The target, discoidin domain-containing receptor tyrosine kinase B from an arthropod, is represented by this sequence, possibly a single domain: MESGAIKNEDINASSSYILPSVGPQNARLNKDLIGGAWCPKPQISKEVVEYLEISLNSLHVITAVATQGRFGNGQGMEFAEDYIIEYWRPGLPRFLRYKDAMGQETLKGNTNTYTVVKRKLKPVVIATKIRFIPYSVHLRTVCMRVEIYGCPWKGKSLT

The starting design is a 92-residue minibinder: MSYASMSPAQRRRYERARRVNERLEAEGATIMTDYDYPSNYLHGDVRAGGRVVARISAYVGPPSSPYYLDRITRHNRAALRRLRRARRRRRR

In silico complex, binder last:
Amino acid sequence: MESGAIKNEDINASSSYILPSVGPQNARLNKDLIGGAWCPKPQISKEVVEYLEISLNSLHVITAVATQGRFGNGQGMEFAEDYIIEYWRPGLPRFLRYKDAMGQETLKGNTNTYTVVKRKLKPVVIATKIRFIPYSVHLRTVCMRVEIYGCPWKGKSLT
Amino acid sequence: MSYASMSPAQRRRYERARRVNERLEAEGATIMTDYDYPSNYLHGDVRAGGRVVARISAYVGPPSSPYYLDRITRHNRAALRRLRRARRRRRR
């Protein structure tokens, strides 16, 4: 994301509040682009699910993710306190929900608009697509900037 | 600008704007802002219960202005006042 290796066309969302301003292309970690983050159109709750989807275009081993809120040159006030990861790769019938070794699906995100919070994925995720799904028990307006850490899957470790 | 590039005084002003927004959130509302770069106006939708219950527009000036962060605080205060007014009307 931050390096530009993932192109804008590979960053998609289920919706955006204002597409030019807070569309998925503005969700790059440590960047303050236009409106300063991705913001889904509806407010988020347990019943309202929205996602930011990154296409990696080849199989990757994803070892960690990071999130930020919306700084927006100081005008942004939104962040996601919690989120869920979904992933997909060829051979899976649908996106699957990431669970850690304890079976927990919800990752802790941000408590302000500017701090980077990084979370290791244990177990790792092997995917060609990954989704960030902001989560909130109470109805909230949320925004996210994100990053994905890992490496291309080589698939060539023959013994 | 980034939070890291702010002076201590700028950070204090920014945190004041955030605390006003926290008061909105404590009252069950959120604000979604959109900055218009040609005009330097900040447009805000105050949302509660999945609906926009108030809209605010205010000049905040360019981010380079020494008044920018204080004007954002005023914008957020206006949003809080509009929320409270809208809630008094719902009492019917």

The site consists mostly of target loops. Target Phe71, Asn73 and Tyr114 meet the binder's N-terminal region, and target Met77 and Arg140 lie along its first helix. The binder's strands cover target Tyr17, Val22, Cys39, Gln43 and Thr141, while its second helix reaches target Asn73 and Gln75. All structures and effects on binding described here are computed, not measured. Each round places substitutions in the incumbent, the best binder so far.

The first round makes Tyr3Ser, replacing a loop residue that rests against target Phe71 and Tyr114. The predicted effect on binding is essentially nil, and the incumbent stays. Serine keeps both partners, which suggests that an aromatic ring is dispensable here.

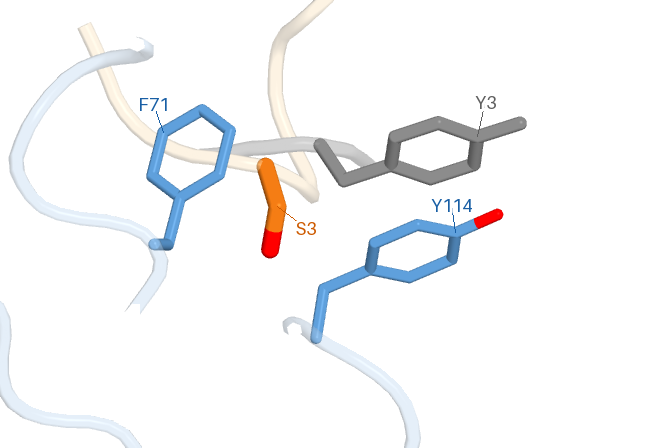
Tyr3Ser beside target Phe71 and Tyr114, with the old side chain gray, the new one orange and target residues blue. Only one of the repeated predictions is pictured each time, with dashes for its possible hydrogen bonds; the text counts only contacts that most of the models share.

Round two makes Arg18Tyr/Thr33Asp/Asp45Ser/Gly49Ala. Helical Arg18 contacts target Met77 and Asn112, and the loop residue Gly49 grazes target Gln43 and Leu139. From the strands, Thr33 hydrogen-bonds to target Arg70 and Gln75, and Asp45 to target Tyr17. Following these substitutions, the modelled complex is less stable. Ser45 and Ala49 preserve the old contacts, but Tyr18 exchanges target Asn112 for Phe79, and Asp33 keeps only its backbone bond to target Arg70. Losing the threonine's other bonds is a plausible cause, though it is not isolated.

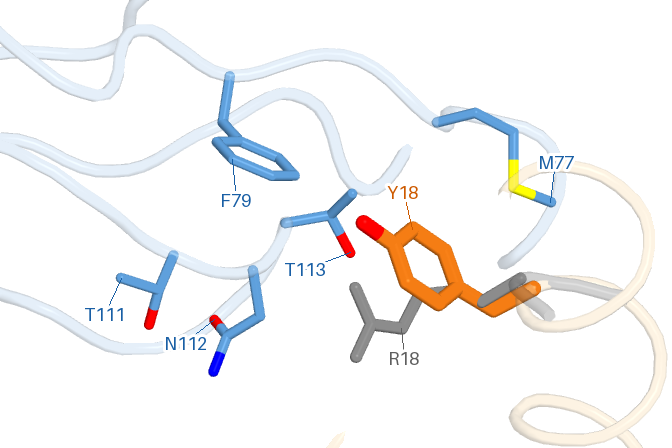
Arg18Tyr with target Met77, Phe79 and Asn112.

In round three the binder is modified through Asn21Leu, where the first helix lies against target Met77, and its predicted affinity falls sharply. Leucine still touches that methionine, ordinarily a suitable nonpolar partner, so the local contact does not explain the result. The cost may be indirect, since binder Met1 leaves target Phe71 and binder Glu15 loses its hydrogen bond to target Tyr114.

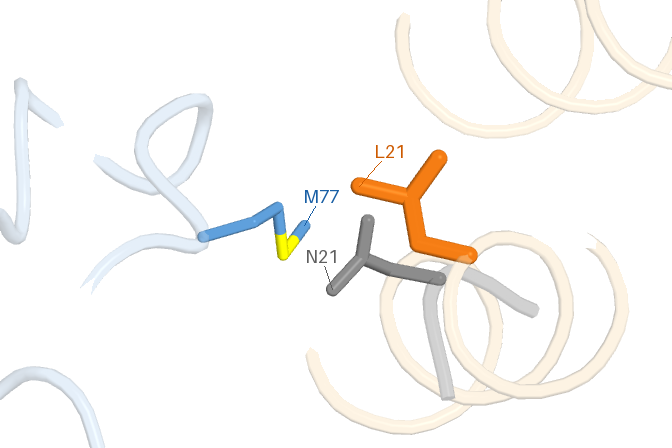
Asn21Leu with target Met77.

Round four makes Glu15Val/Tyr68Glu, one in each helix. Glu15 hydrogen-bonds to target Tyr114, while Tyr68 lies against target Asn73 and bonds to its backbone. The variant is predicted to be a far weaker binder than the incumbent. It cannot be placed reliably on the target, so its contacts are unknown. Valine has no side-chain hydrogen bonding and glutamate has no ring for packing, and either change could be responsible.

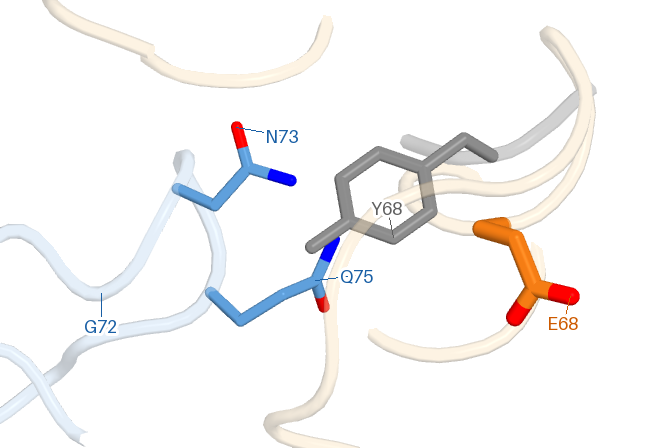
Tyr68Glu with target Gly72, Asn73 and Gln75.

Round five makes Tyr3Val/Tyr14Ser. Both tyrosines contact target Phe71 and Tyr114, and Tyr14, in the first helix, also touches target Gly74 and hydrogen-bonds to target Thr113. There is reason to expect weaker binding from this pair. Val3 retains its partners, whereas Ser14 makes no lasting contact. Since position 3 has already tolerated a small residue, lost packing at 14 is the likelier cause.

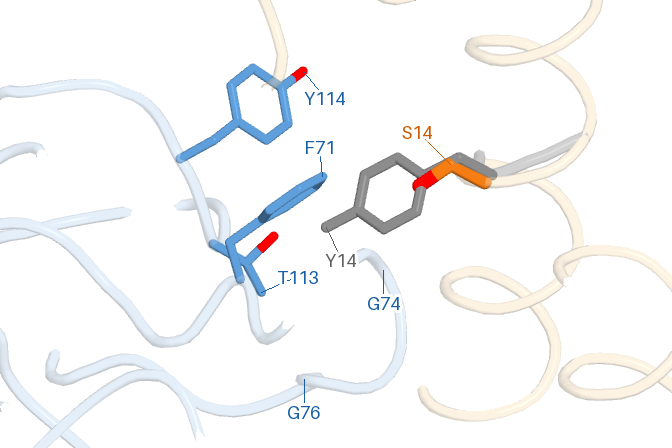
Tyr14Ser with target Phe71, Gly74, Thr113 and Tyr114.

Round six makes Thr30Ser in the first strand, where threonine hydrogen-bonds to target Gln43 and Thr141 and presses against the latter. Its computed effect is to improve binding, and the variant becomes the incumbent. Serine keeps both bonds without the packing. The hydroxyl thus appears to be the useful group, and it may settle more easily without the neighbouring methyl.

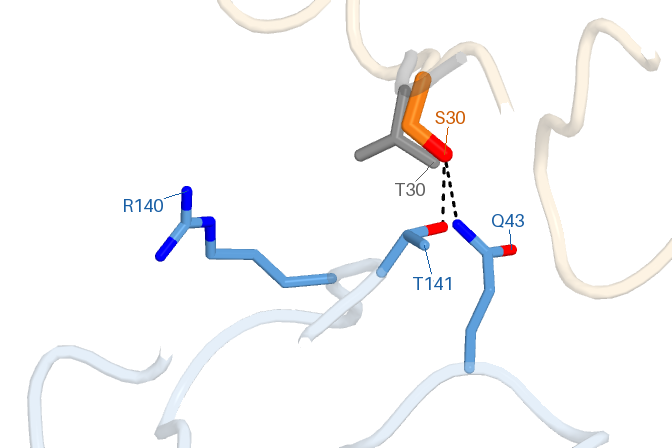
Thr30Ser with target Gln43, Arg140 and Thr141.

Round seven makes Met1Leu/Tyr3Leu/Ala17Met/Val52Glu. Met1 contacts target Phe71 and Asn73, and Tyr3 contacts target Phe71 and Tyr114, now with a hydrogen bond to the latter. Helical Ala17 only brushes target Met77, as Val52 in the third strand does target Tyr17. After these changes, the predicted complex is much less stable. Leu1 loses target Phe71, Leu3 packs without the hydrogen bond, Met17 reaches target Gly74, and Glu52 finds no steady partner. Binder Arg18 also loses its packing, perhaps crowded by Met17, but the contributions cannot be separated.

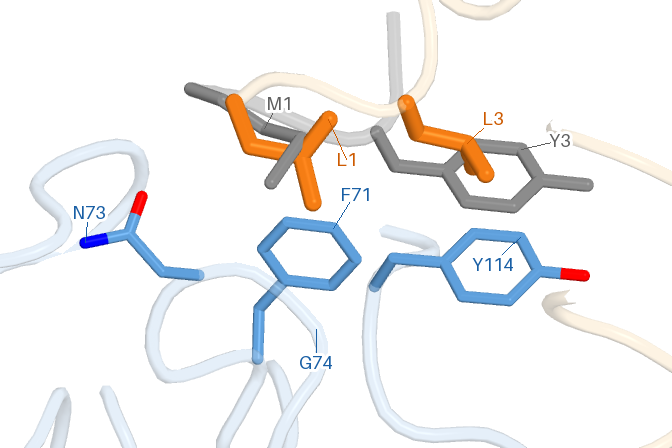
Met1Leu/Tyr3Leu with target Phe71, Asn73, Gly74 and Tyr114.

In round eight, Asp45Glu lengthens a second-strand side chain that touches and hydrogen-bonds to target Tyr17. Predicted affinity holds steady, and the substitution is not kept. Glutamate preserves the bond, so either carboxylate seems able to serve.

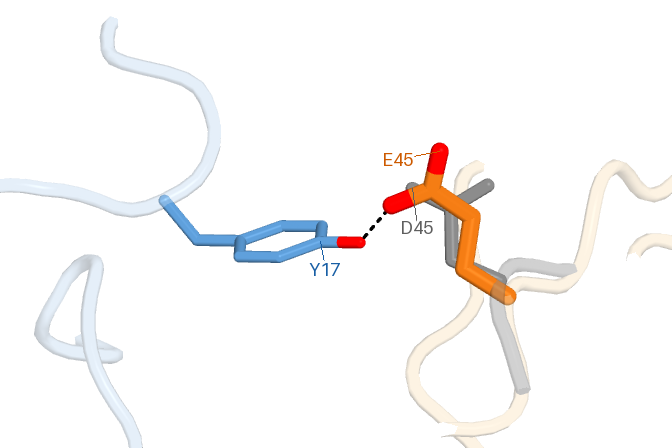
Asp45Glu with target Tyr17.

Round nine makes Ala17Ile, enlarging a residue at the edge of contact with target Met77. In modelled binding the variant is about level with the incumbent, which remains. Isoleucine now sits against that methionine, but binder Met1 parts from target Phe71 and binder Arg18 from target Asn112. The gains and losses may cancel.

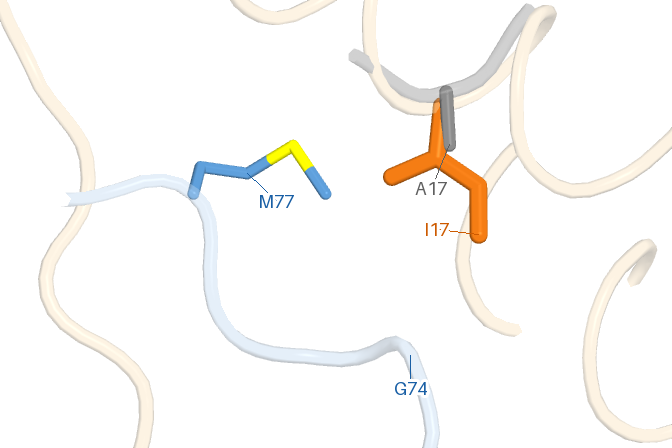
Ala17Ile with target Gly74 and Met77.

Round ten makes Met32His/Arg47Leu in the strands. Met32 nestles among target Tyr17, Val22 and Cys39. Arg47 lies along target Tyr17 and Gln43, hydrogen-bonding to target Thr141 and the backbone of target Lys41. Binding is expected to be stronger, and both substitutions are carried forward. His32 keeps the packing and adds a hydrogen bond to target Glu78, as suits a ring bearing polar nitrogens. Leu47 keeps only the packing, while binder Ser30 trades its bond to target Gln43 for one to the backbone of target Thr141. Either substitution, or both, may account for the gain.

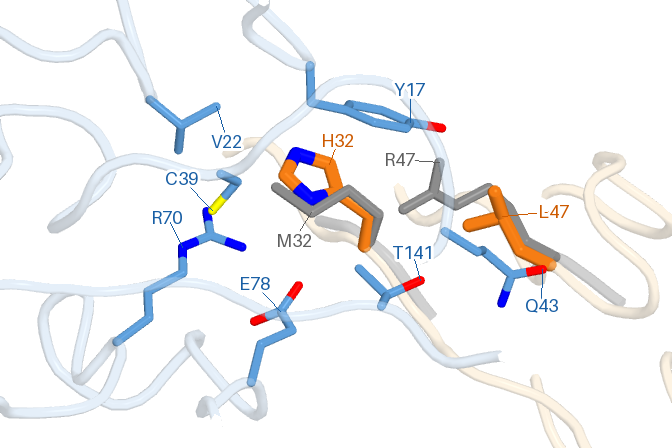
Met32His/Arg47Leu with target Tyr17, Val22, Cys39, Gln43, Glu78 and Thr141.

Round eleven makes Met1Gln/Met6Leu/Tyr14Val/Ser65Asp. Met1, Met6 and Tyr14 all touch target Phe71, with Met1 also engaging target Asn73, and Tyr14 target Gly74, Thr113 and Tyr114. The loop residue Ser65 has no lasting partner. The predicted effect is improved binding, and this variant becomes the incumbent. Gln1 keeps the backbone bond to target Asn73, Leu6 only skims target Phe71, Val14 still rests on it, and Asp65 stays unengaged. Binder Glu15 and Ile31 gain packing against target Tyr114 and Met77, respectively. The substituted residues lose contacts overall, so the benefit may come from this resettling, and none can be credited alone.

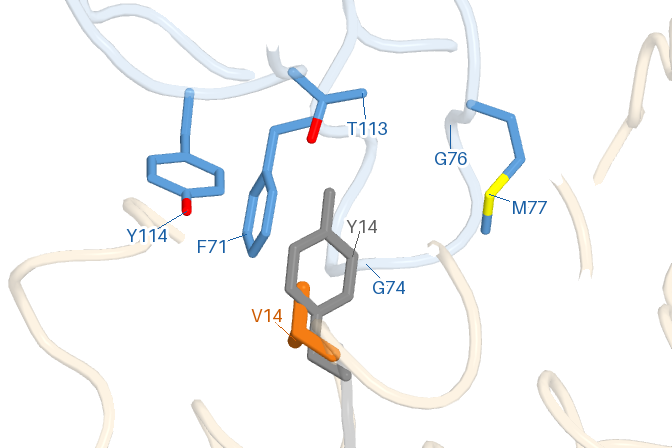
Tyr14Val with target Phe71, Gly74, Thr113 and Tyr114.

Round twelve makes Glu25Asn/Asp45Pro. Glu25, in the first helix, forms a salt bridge with target Arg140, and Asp45 bonds to target Tyr17. With these substitutions the computed complex is far less stable. Each new residue scarcely reaches its partner, and binder His32 and Asp34 lose contacts as well. Removing the charge pair and putting proline in a strand are both credible causes.

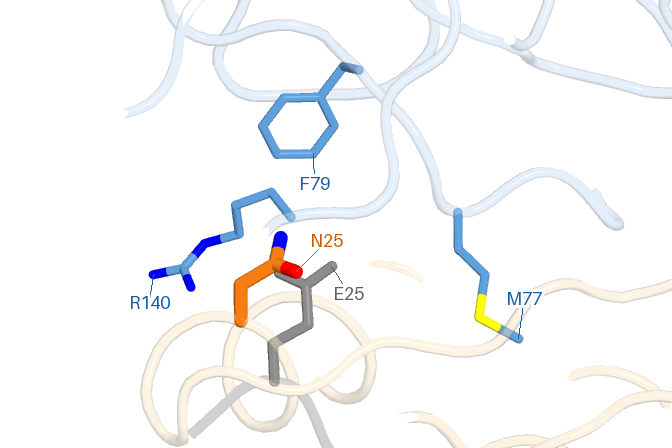
Glu25Asn with target Met77, Phe79 and Arg140.

In round thirteen the binder is modified through Gln1Lys/Tyr37Phe/Asp45Gly/Tyr68Glu. Gln1 and Tyr68 hydrogen-bond to target Asn73, which the loop residue Tyr37 just brushes, and Asp45 bonds to target Tyr17. Predicted affinity falls steeply. No dependable bound arrangement emerges, as in round four. The shared Tyr68Glu is therefore suspect, although it is not tested alone.

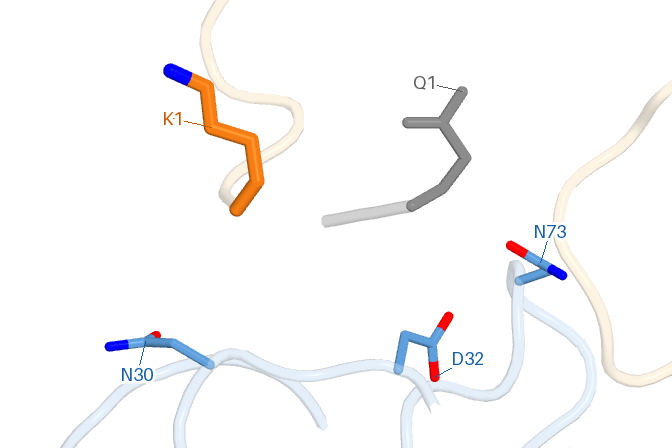
Gln1Lys with target Asn30, Asp32 and Asn73, the variant being laid onto the earlier design's pose.

Round fourteen makes Leu47Arg/Asn76Lys. Leu47 now rests on target Gln43, and Asn76 in the second helix lightly touches target Met77. The variant is modelled as a much weaker binder than the incumbent. Arg47 keeps its partner, and Lys76 meets target Met77 and bonds to the backbone of target Gln75. Binder Ser30, however, loses the contacts with target Thr141 gained in round ten. Arginine may compete with it for that threonine, though a cost from the lysine cannot be excluded.

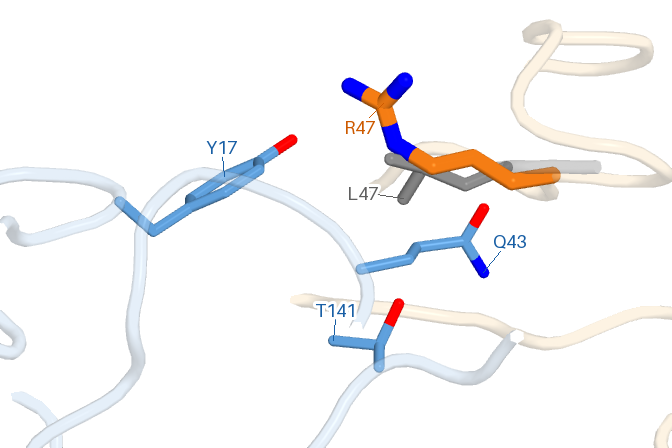
Leu47Arg with target Tyr17, Gln43 and Thr141.

Round fifteen makes Asp34Asn/Asp45Tyr. Asp34, in the first strand, touches target Ile18 and hydrogen-bonds to target Ser21, while Asp45 bonds to target Tyr17. There is reason to expect far weaker binding. Both replacements make only marginal contact, which suggests that these target hydroxyls are better served by carboxylates, although the two effects are not separated.

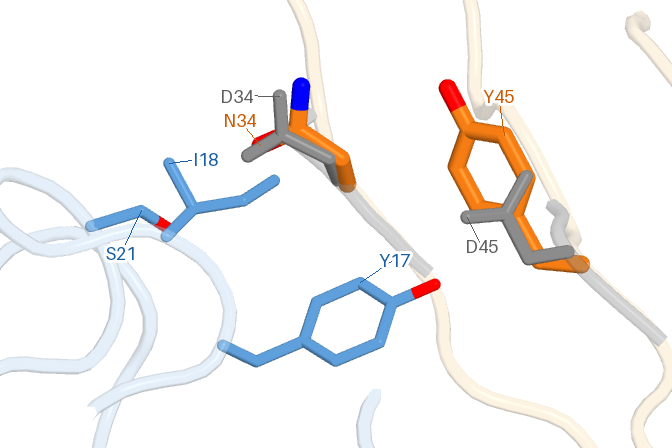
Asp34Asn/Asp45Tyr with target Tyr17, Ile18 and Ser21.

The best design overall is the incumbent from round eleven, carrying Met1Gln/Met6Leu/Tyr14Val/Thr30Ser/Met32His/Arg47Leu/Ser65Asp. Its interface is confidently modelled, and it is predicted to bind far better than the starting design. Its sequence is: QSYASLSPAQRRRVERARRVNERLEAEGASIHTDYDYPSNYLHGDVLAGGRVVARISAYVGPPSDPYYLDRITRHNRAALRRLRRARRRRRR

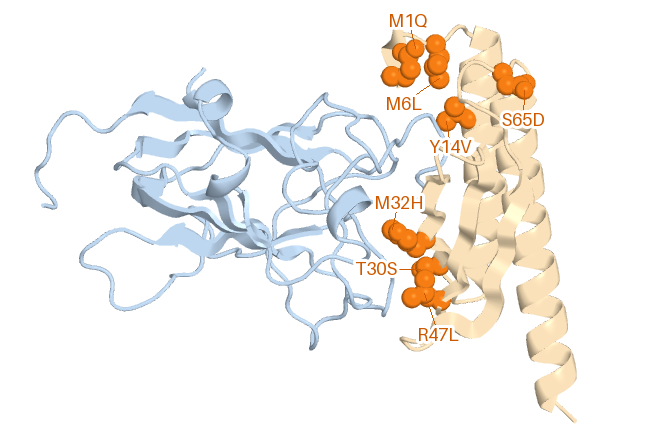
The whole final complex, with the target pale blue, the binder pale orange and side chains that differ from the start as orange spheres.

On the binder's strands, the predictions favor serine at 30 against target Thr141, and histidine at 32, packing among target Tyr17, Val22 and Cys39 while bonding to Glu78, together with leucine at 47 against target Gln43. They also favor keeping threonine at 33 for target Gln75, aspartate at 34 for target Ser21, and either acidic residue at 45 for target Tyr17. On the helices, they favor asparagine at 21, glutamates at 15 and 25 for target Tyr114 and Arg140, a side chain at 14 able to pack against target Phe71, and tyrosine at 68 for target Asn73. Positions 3 and 17 show some tolerance.

The predictions disfavor leucine at 21 and, less certainly because these came with other substitutions, serine at 14, aspartate at 33, proline or tyrosine at 45 and glutamate at 68. Overall, they favor preserving the hydrogen bonds and salt bridge that hold the binder to these loops over adding bulk around target Met77.